# Reshaping a nanobody against a PTS IIB component

The target is the PTS system IIB component, Gat family, from Bacillales.

Target sequence: MKKVLVICGTGIATSTVIMNKLKEFFAEKQMQVQLDQSKVSDILSVGNDYDLIVSTTIVPPTIKTKVVNAIPLLTGVGKEKVFNDILEALK

Starting nanobody, numbered sequentially along the chain: EVQLVESGGGVVQPGGSLRLSCAASGFTVSRWILYWYRQAAGIERELIASIDADGVTQYVDSVKGRFTISRDNSENTMYLQMNSLRAEDTGLYYCAALVFDPSRGKFRLYWGQGTLVTVSS

Predicted complex (target, then binder):
């Protein structure tokens, strides 16, 4: 089962929106994905344990996990590209 | 109405320093994620630094240790202190903010118009 980590920097409201949009997307695609959220300050301890990071901010370069930009999921502009990138990363 | 206005760009020699400012209006800088991007000629904009609502900063590797993002809540302004400048730092520098727009029920990414930094001998 693939593991996805959501990183947000504007507090709980942005995390909730991103988490819900991803849950809906994975349900629509009938994919079982473990979806967790964290602060960027905690990413060094856990970030490399994930298959994908979806982030609204810069992820430290010591984290080797692939990162997809989450901002389009919040704004709605360019969100289809983000979803496609997520699918590609989770193949 | 949300506005971001950059200033402080200019021409500087390699090894020099500049301090960029991003004056914000229409929102409170301390509540949202703020970003600095840069764009060299012929290249897409690159996110280089961020500061979140808790004051946590992140930098891309190419600027870490040389650039410092900060904000002054009393002036509603974000800054980028750039030290040890190199020729590859030349470009147009943009500030950006990810702010919730309650009238539309969505987040929006707001941009300034940019300030030019040229590093040349």
């Amino acid at each position: 089962m693939k593991k996805v980590l959501v990183i947000c920097g504007t507090g709980i409201a942005t995390s909730t929106v991103i988490m819900n949009k991803l849950k809906e997307f994975f349900a629509e695609k009938q994919m079982q994905v473990q979806l967790d959220q964290s602060k960027v300050s905690d990413i060094l301890s856990v970030g490399n344990d994930y298959d994908l990071i979806v982030s609204t901010t810069i992820v430290p370069p010591t984290i080797k996990t692939k990162v997809v930009n989450a901002i389009p999921l919040l704004t709605g502009v360019g969100k289809e590209k983000v979803f496609n990138d997520i699918l590609e990363a989770l193949k | 109405e949300v506005q971001l206005v950059e200033s402080g760009g200019g021409v500087v020699q390699p090894g020099g320093s500049l301090r960029l400012s991003c004056a914000a209006s229409g929102f409170t800088v301390s509540r949202w994620i703020l970003y600095w991007y840069r764009q060299a000629a012929g290249i897409e904009r690159e996110l280089i630094a961020s500061i979140d609502a808790d004051g946590v900063t992140q930098y891309v590797d190419s600027v870490k240790g040389r650039f410092t993002i900060s904000r002054d809540n009393s002036e509603n302004t974000m800054y980028l202190q750039m030290n040890s400048l190199r020729a590859e730092d030349t470009g147009l520098y943009y500030c950006a903010a990810l702010v919730f727009d309650p009238s539309r029920g969505k987040f929006r990414l707001y941009w300034g118009q940019g300030t030019l930094v040229t590093v040349s001998s």

All structures and binding outcomes here are predicted by a model, and none is measured.

## CDR1 and the target loop around T10

The first mutant carries R31->S, I33->D, V56->E and K106->E on the binder: predicted binding is up against the starting sequence.

In CDR1, I33 only rests against target G9 and T10. D33 keeps that packing and adds hydrogen bonds to T10, including its backbone, although binder A53 loses a backbone bond to target G9. Exposed loop backbone suits a polar partner, so D33 is the likeliest contributor. The other three positions only graze the target before and after. All four substitutions carry forward into the parent sequence, the best design so far.

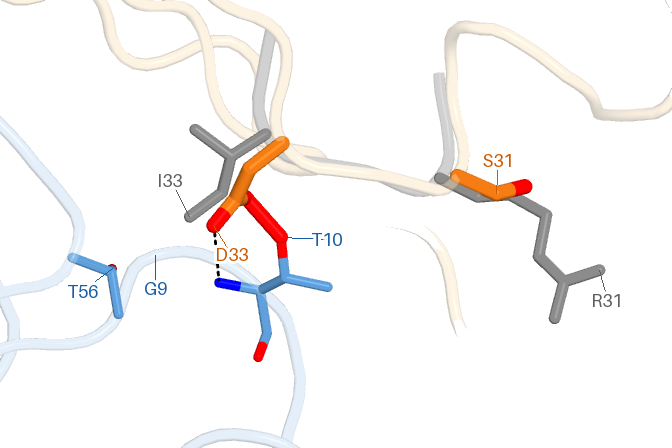
I33->D and R31->S near target G9, T10 and T56, with old side chains in gray, new ones in orange and target residues in blue. Throughout, dashed lines are the polar contacts of just the one model drawn; the text counts only contacts that most of the models share.

## The CDRs and the target's helices and loops

By the model's reckoning, the mutant with A53->M and L109->Y is a far weaker binder than the parent sequence. A53 in CDR2 has no stable contact, and L109 in CDR3 just brushes target I71 and T75. The larger side chains may crowd the interface, but the model cannot place this mutant reliably, so the cause stays open.

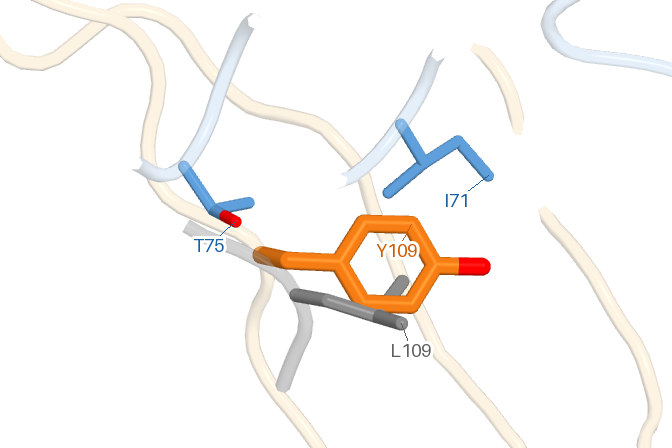
L109->Y beside target I71 and T75.

I'd call D33->S with L109->Q a predicted loser for binding. Serine still hydrogen-bonds to target T10 but gives up the aspartate's backbone bonds and its packing against target G9 and T10. Q109 gains contact with target I71, which points to position 33 as the more probable source of the loss.

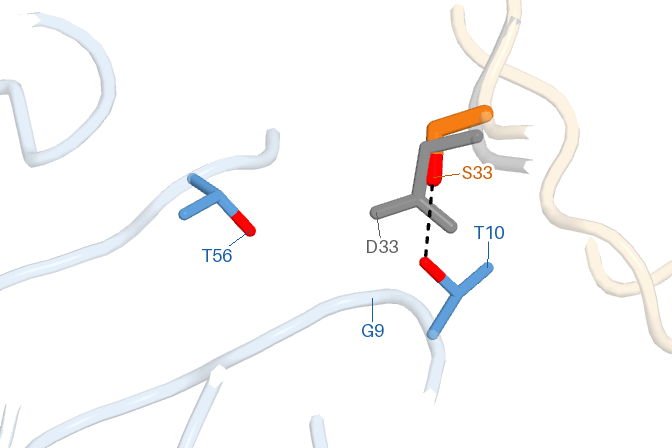
D33->S beside target G9, T10 and T56.

The mutant with F107->W and L109->N is compared with the parent sequence, and its predicted binding is much worse. F107 in CDR3 lies against target A13, T14 and L74, a largely nonpolar patch. Tryptophan may be too bulky there, although there is no dependable model of the complex and N109 could share the blame.

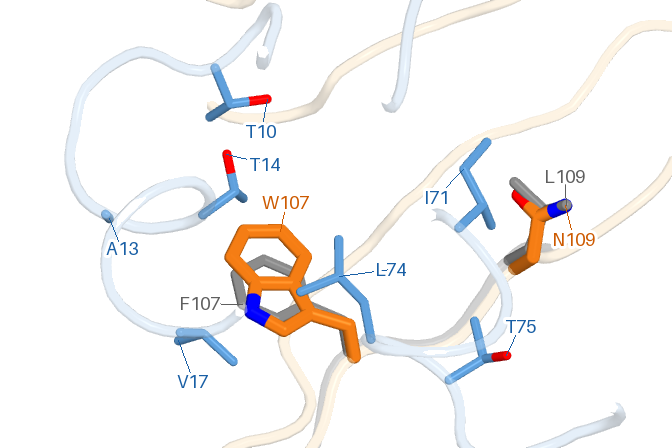
F107->W and L109->N with target A13, T14, I71, L74 and T75.

Combining S31->K and F107->Y has a neutral influence on predicted binding. Y107 holds on to target T14 and L74 while losing A13, suggesting that a ring of similar size can do the same job. K31 loses only a faint contact with target T10. Neither substitution is kept.

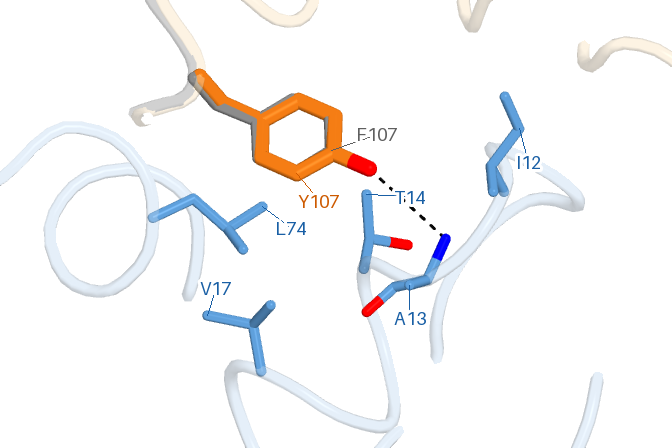
F107->Y among target A13, T14, V17 and L74.

With Y35->L and Q58->L on the binder, predicted binding is sharply down. In the parent sequence, Y35 hydrogen-bonds to the backbone of target T56 and leans on target I71, while Q58 lies against target V40 and I58. Leucine has no hydroxyl to supply that bond, a plausible cost, but the mutant's placement is too uncertain to show it.

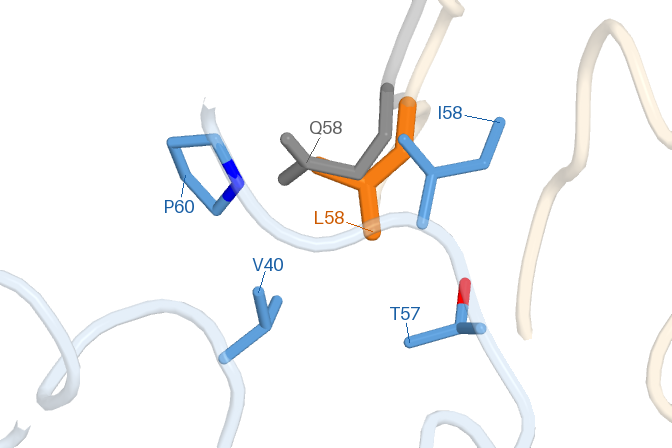
Q58->L near target V40, T57, I58 and P60.

The model rates the mutant with Y59->V and F107->Y about as good a binder as the parent sequence, which stays unchanged. Position 59 in CDR2 only skims target I58 with either side chain, so its ring seems to add little. Y107 again meets target T14 and L74, further evidence that this patch tolerates tyrosine.

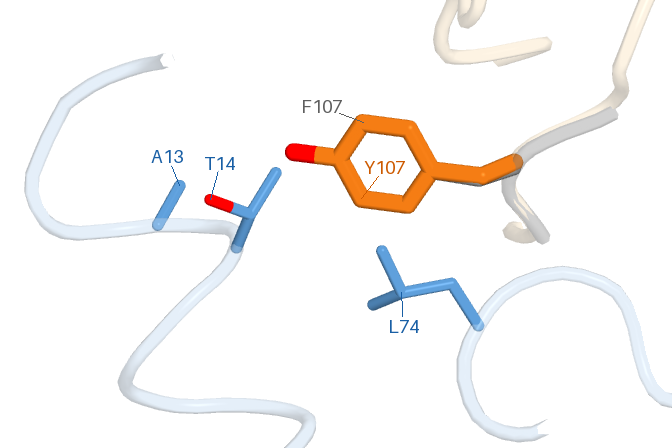
F107->Y beside target A13, T14 and L74.

I'd call the combination of D33->Y, D52->Q, Y59->L and F107->T a heavy loser for predicted binding. It enlarges both aspartates that touch the loop at target G9 and removes the ring facing target A13, T14 and L74. Crowding and lost packing could each hurt, but no credible bound arrangement emerges to separate them.

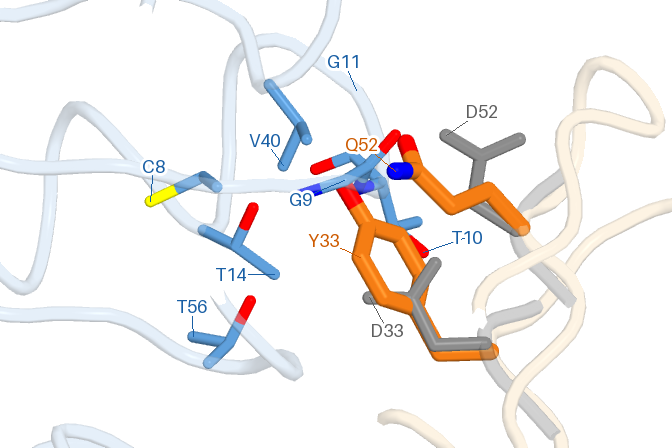
D33->Y and D52->Q, laid onto the parent sequence's pose, near target G9, T10 and G11.

Set against the parent sequence, the mutant with D33->I and E56->I is predicted to bind worse. I33 touches target T10 but makes none of the aspartate's hydrogen bonds, while position 56 merely trades a glancing contact with target S41 for one with V40. Nonpolar packing alone seems a poorer match for the loop around target T10.

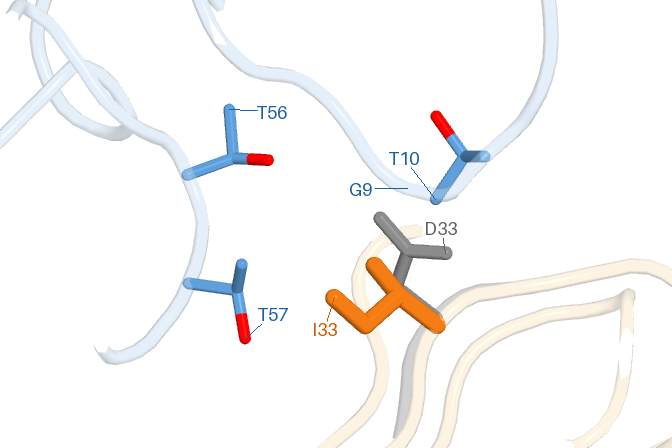
D33->I beside target G9, T10, T56 and T57.

## The rim near target I12 and T75

Together, W32->Y and R104->K favor binding in the prediction. W32 hardly reaches target T10, whereas the smaller Y32 settles against the hydrophobic side chain of target I12.

Other contacts shift too. Binder S31 gains a backbone-to-backbone hydrogen bond with target I12, and framework L47 reaches target T57. D33 exchanges its packing and part of its hydrogen bonding with target T10 for a bond to the backbone of target G11. Position 104 has no stable contact in either form, so Y32 probably drives the gain. Both substitutions join the parent sequence.

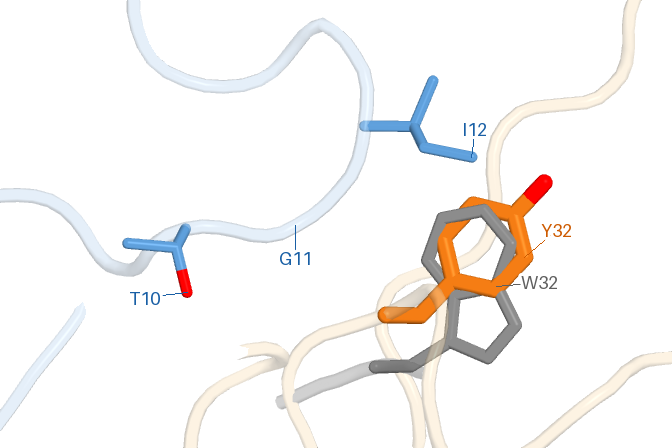
W32->Y beside target T10, G11 and I12.

V29->I and R108->G on the binder: computed binding is up against the parent sequence. The contacts at these positions do not explain it, since 29 makes no lasting contact and 108 only brushes target T75, before and after. Isoleucine might adjust packing beneath CDR1, or glycine might let CDR3 relax. Both are carried forward.

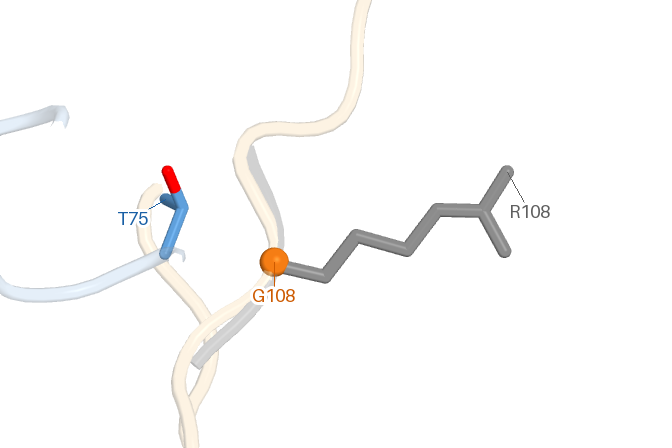
R108->G near target T75.

## CDR2, CDR3 and the surface from target G9 to L74

By the model's reckoning, the mutant with A53->H and D54->N is a much weaker binder. In the current parent sequence, A53 and D54 both nestle against target T10 and hydrogen-bond to it through their backbones. H53 still touches T10 and bonds to its backbone, but N54 loses contact. Binder S31 also lets go of target I12, and D33 loses its bond to target G11, suggesting that a change in this CDR2 turn can unseat CDR1.

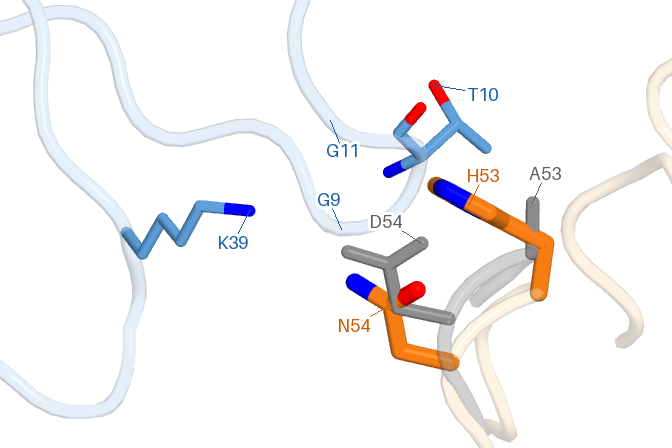
A53->H and D54->N near target G9, T10, G11 and K39.

I'd expect S31->G, Y32->F, Y35->L and L98->F together to lose badly on binding, given the prediction. In the parent sequence, S31 and Y32 hold target I12, Y35 engages target T56 and I71, and L98 meets target L74. The mutant has no trustworthy docked structure. Both mutants containing Y35->L fare poorly, which implicates that substitution without isolating it.

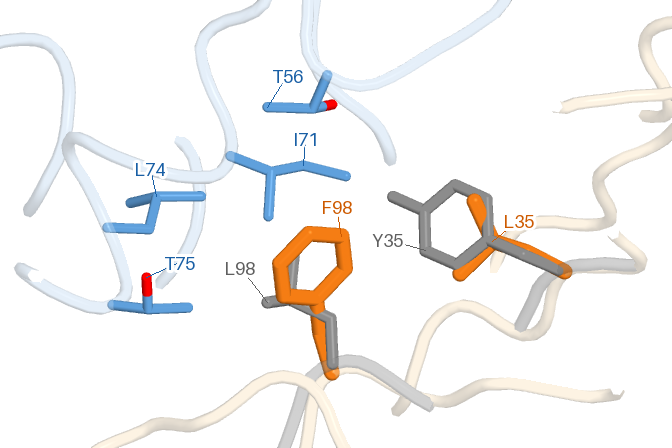
L98->F and Y35->L, laid onto the parent sequence's pose, near target T56, I71, L74 and T75.

The mutant with D33->T and F107->V is weighed against the parent sequence, and its computed binding is far worse. By now F107 spans target A13, T14, V17, L74 and T75, with a backbone-to-backbone bond to L74. Valine is probably too small to cover that surface, and threonine may not reproduce D33's bonds to target T10 and G11. The model finds no convincing fit with which to check either idea.

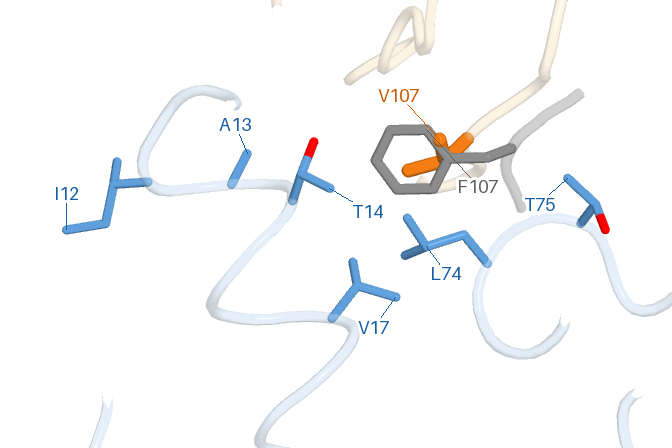
F107->V among target A13, T14, V17, L74 and T75.

Pairing S31->R with D52->L has little influence on modelled binding. R31 keeps both the packing and the backbone bond with target I12, a bond that needs no side-chain atom. L52 still meets target G9 but loses D52's packing and hydrogen bond with target T10.

New hydrogen bonds, from binder D54 to target T10 and from binder Q58 to target T57, may compensate. Meanwhile L47 loses target T57, and F107 loses its backbone bond to target L74. The parent sequence is retained.

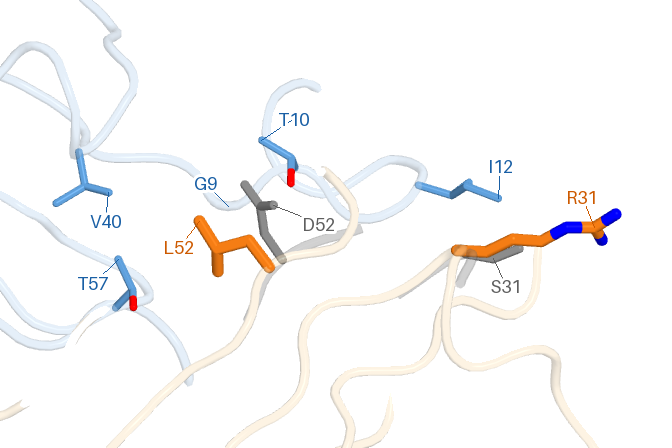
D52->L and S31->R near target G9, T10 and I12.

S31->R, D33->I, E56->V and F107->P on the binder: predicted binding is far down. V56 cannot form the salt bridge that E56 now makes with target K39, and I33 lacks a polar side chain for the loop at target T10. Proline removes both the aromatic ring and the backbone NH at 107. Any of these could matter, and the model leaves the complex unresolved.

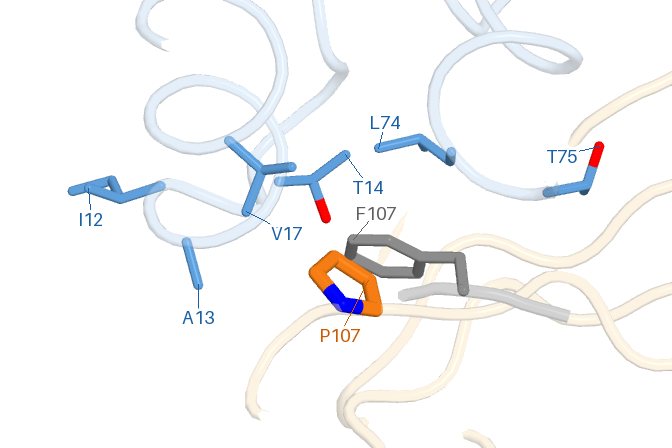
F107->P among target A13, T14, V17, L74 and T75.

## CDR1 along target G9 to I12

The model makes the mutant with Y32->W and D33->I a far weaker binder than the parent sequence. With these starting residues restored, W32 has no stable contact, and I33 touches target G9 without bonding to the backbone of T10 or G11. The unchanged S31 also loses target I12, so binder positions 31 to 33 appear to work as a unit.

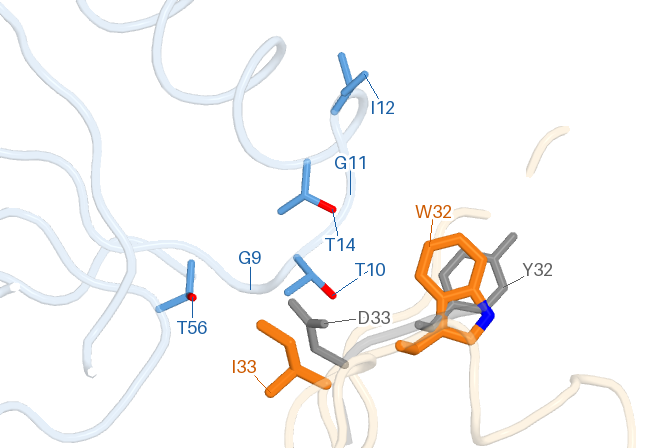
D33->I and Y32->W along target G9, T10, G11 and I12.

I'd call Y32->S with G108->Y a big loser for predicted binding. S32 no longer reaches target I12, and Y108, for all its bulk, only grazes target T75. Binder F107 loses its backbone bond to target L74, and L47 loses target T57. Since neither serine nor tryptophan at 32 engages target I12, an intermediate ring may fit best, though losing G108 could also contribute.

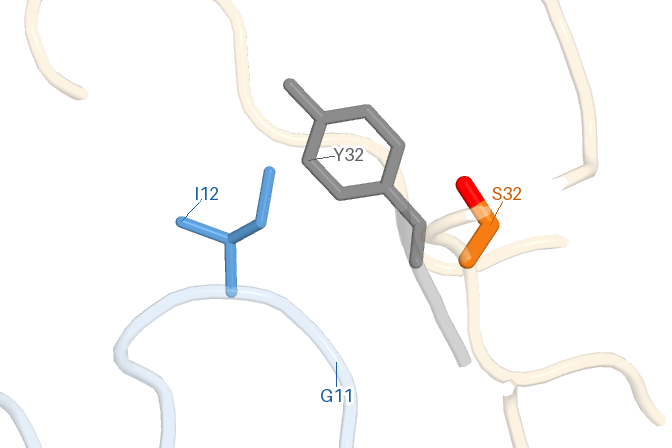
Y32->S beside target G11 and I12.

Compared with the parent sequence, the mutant with S31->D, D33->I, E56->V and E106->R is predicted to bind far worse. D31 loses target I12, I33 lies against target G9 and T10 without hydrogen bonds, and V56 forfeits the salt bridge to target K39. R106 stays marginal. Binder D52 also loses target T10, and L47 loses target T57. A53 regains its backbone bond to target G9 and L98 its contact with target I71, as in the starting design, but these apparently cannot replace the missing polar contacts.

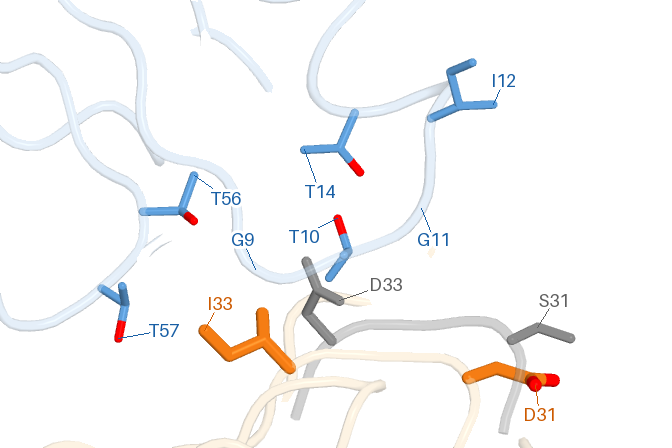
D33->I and S31->D along target G9, T10, G11 and I12.

## The whole interface

The best design carries V29->I, R31->S, W32->Y, I33->D, V56->E, R104->K, K106->E and R108->G. It is predicted to bind far better than the start, with moderate confidence in the modelled interface.

Final sequence: EVQLVESGGGVVQPGGSLRLSCAASGFTISSYDLYWYRQAAGIERELIASIDADGETQYVDSVKGRFTISRDNSENTMYLQMNSLRAEDTGLYYCAALVFDPSKGEFGLYWGQGTLVTVSS

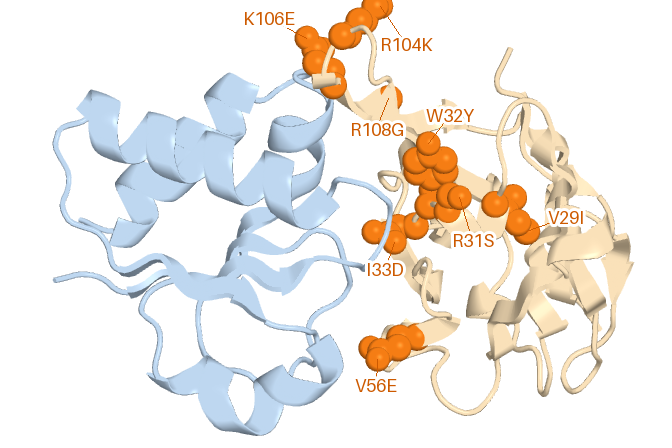
The final complex, with the target in pale blue, the binder in pale orange and side chains that differ from the start as orange spheres.

The predictions favor a binder that hydrogen-bonds to the target loop from G9 to I12 and covers the neighboring helical surface with an aromatic ring. Because substitutions always come in groups here, individual roles are inferences.

On the loop, the best-supported choice is aspartate at binder position 33, facing the backbone of target T10 and G11. Tyrosine at 32 and the backbone of 31 hold target I12, while the compact A53 and D54 turn meets target T10. On the helices, position 107 favors phenylalanine, with tyrosine tolerated in an earlier parent sequence. Supporting contacts come from Y35 at target T56 and I71, and from an acidic residue at 56 opposite target K39. I29 and G108 are worth keeping as a pair, although their benefit is unexplained.

Binder positions 31, 52 and 59 allow some variation, accepting arginine, leucine and valine respectively in the combinations tried. The predictions disfavor mutants that replace D33, put tryptophan or serine at 32, swap Y35 for leucine, enlarge A53, or give 107 a small side chain, proline or tryptophan.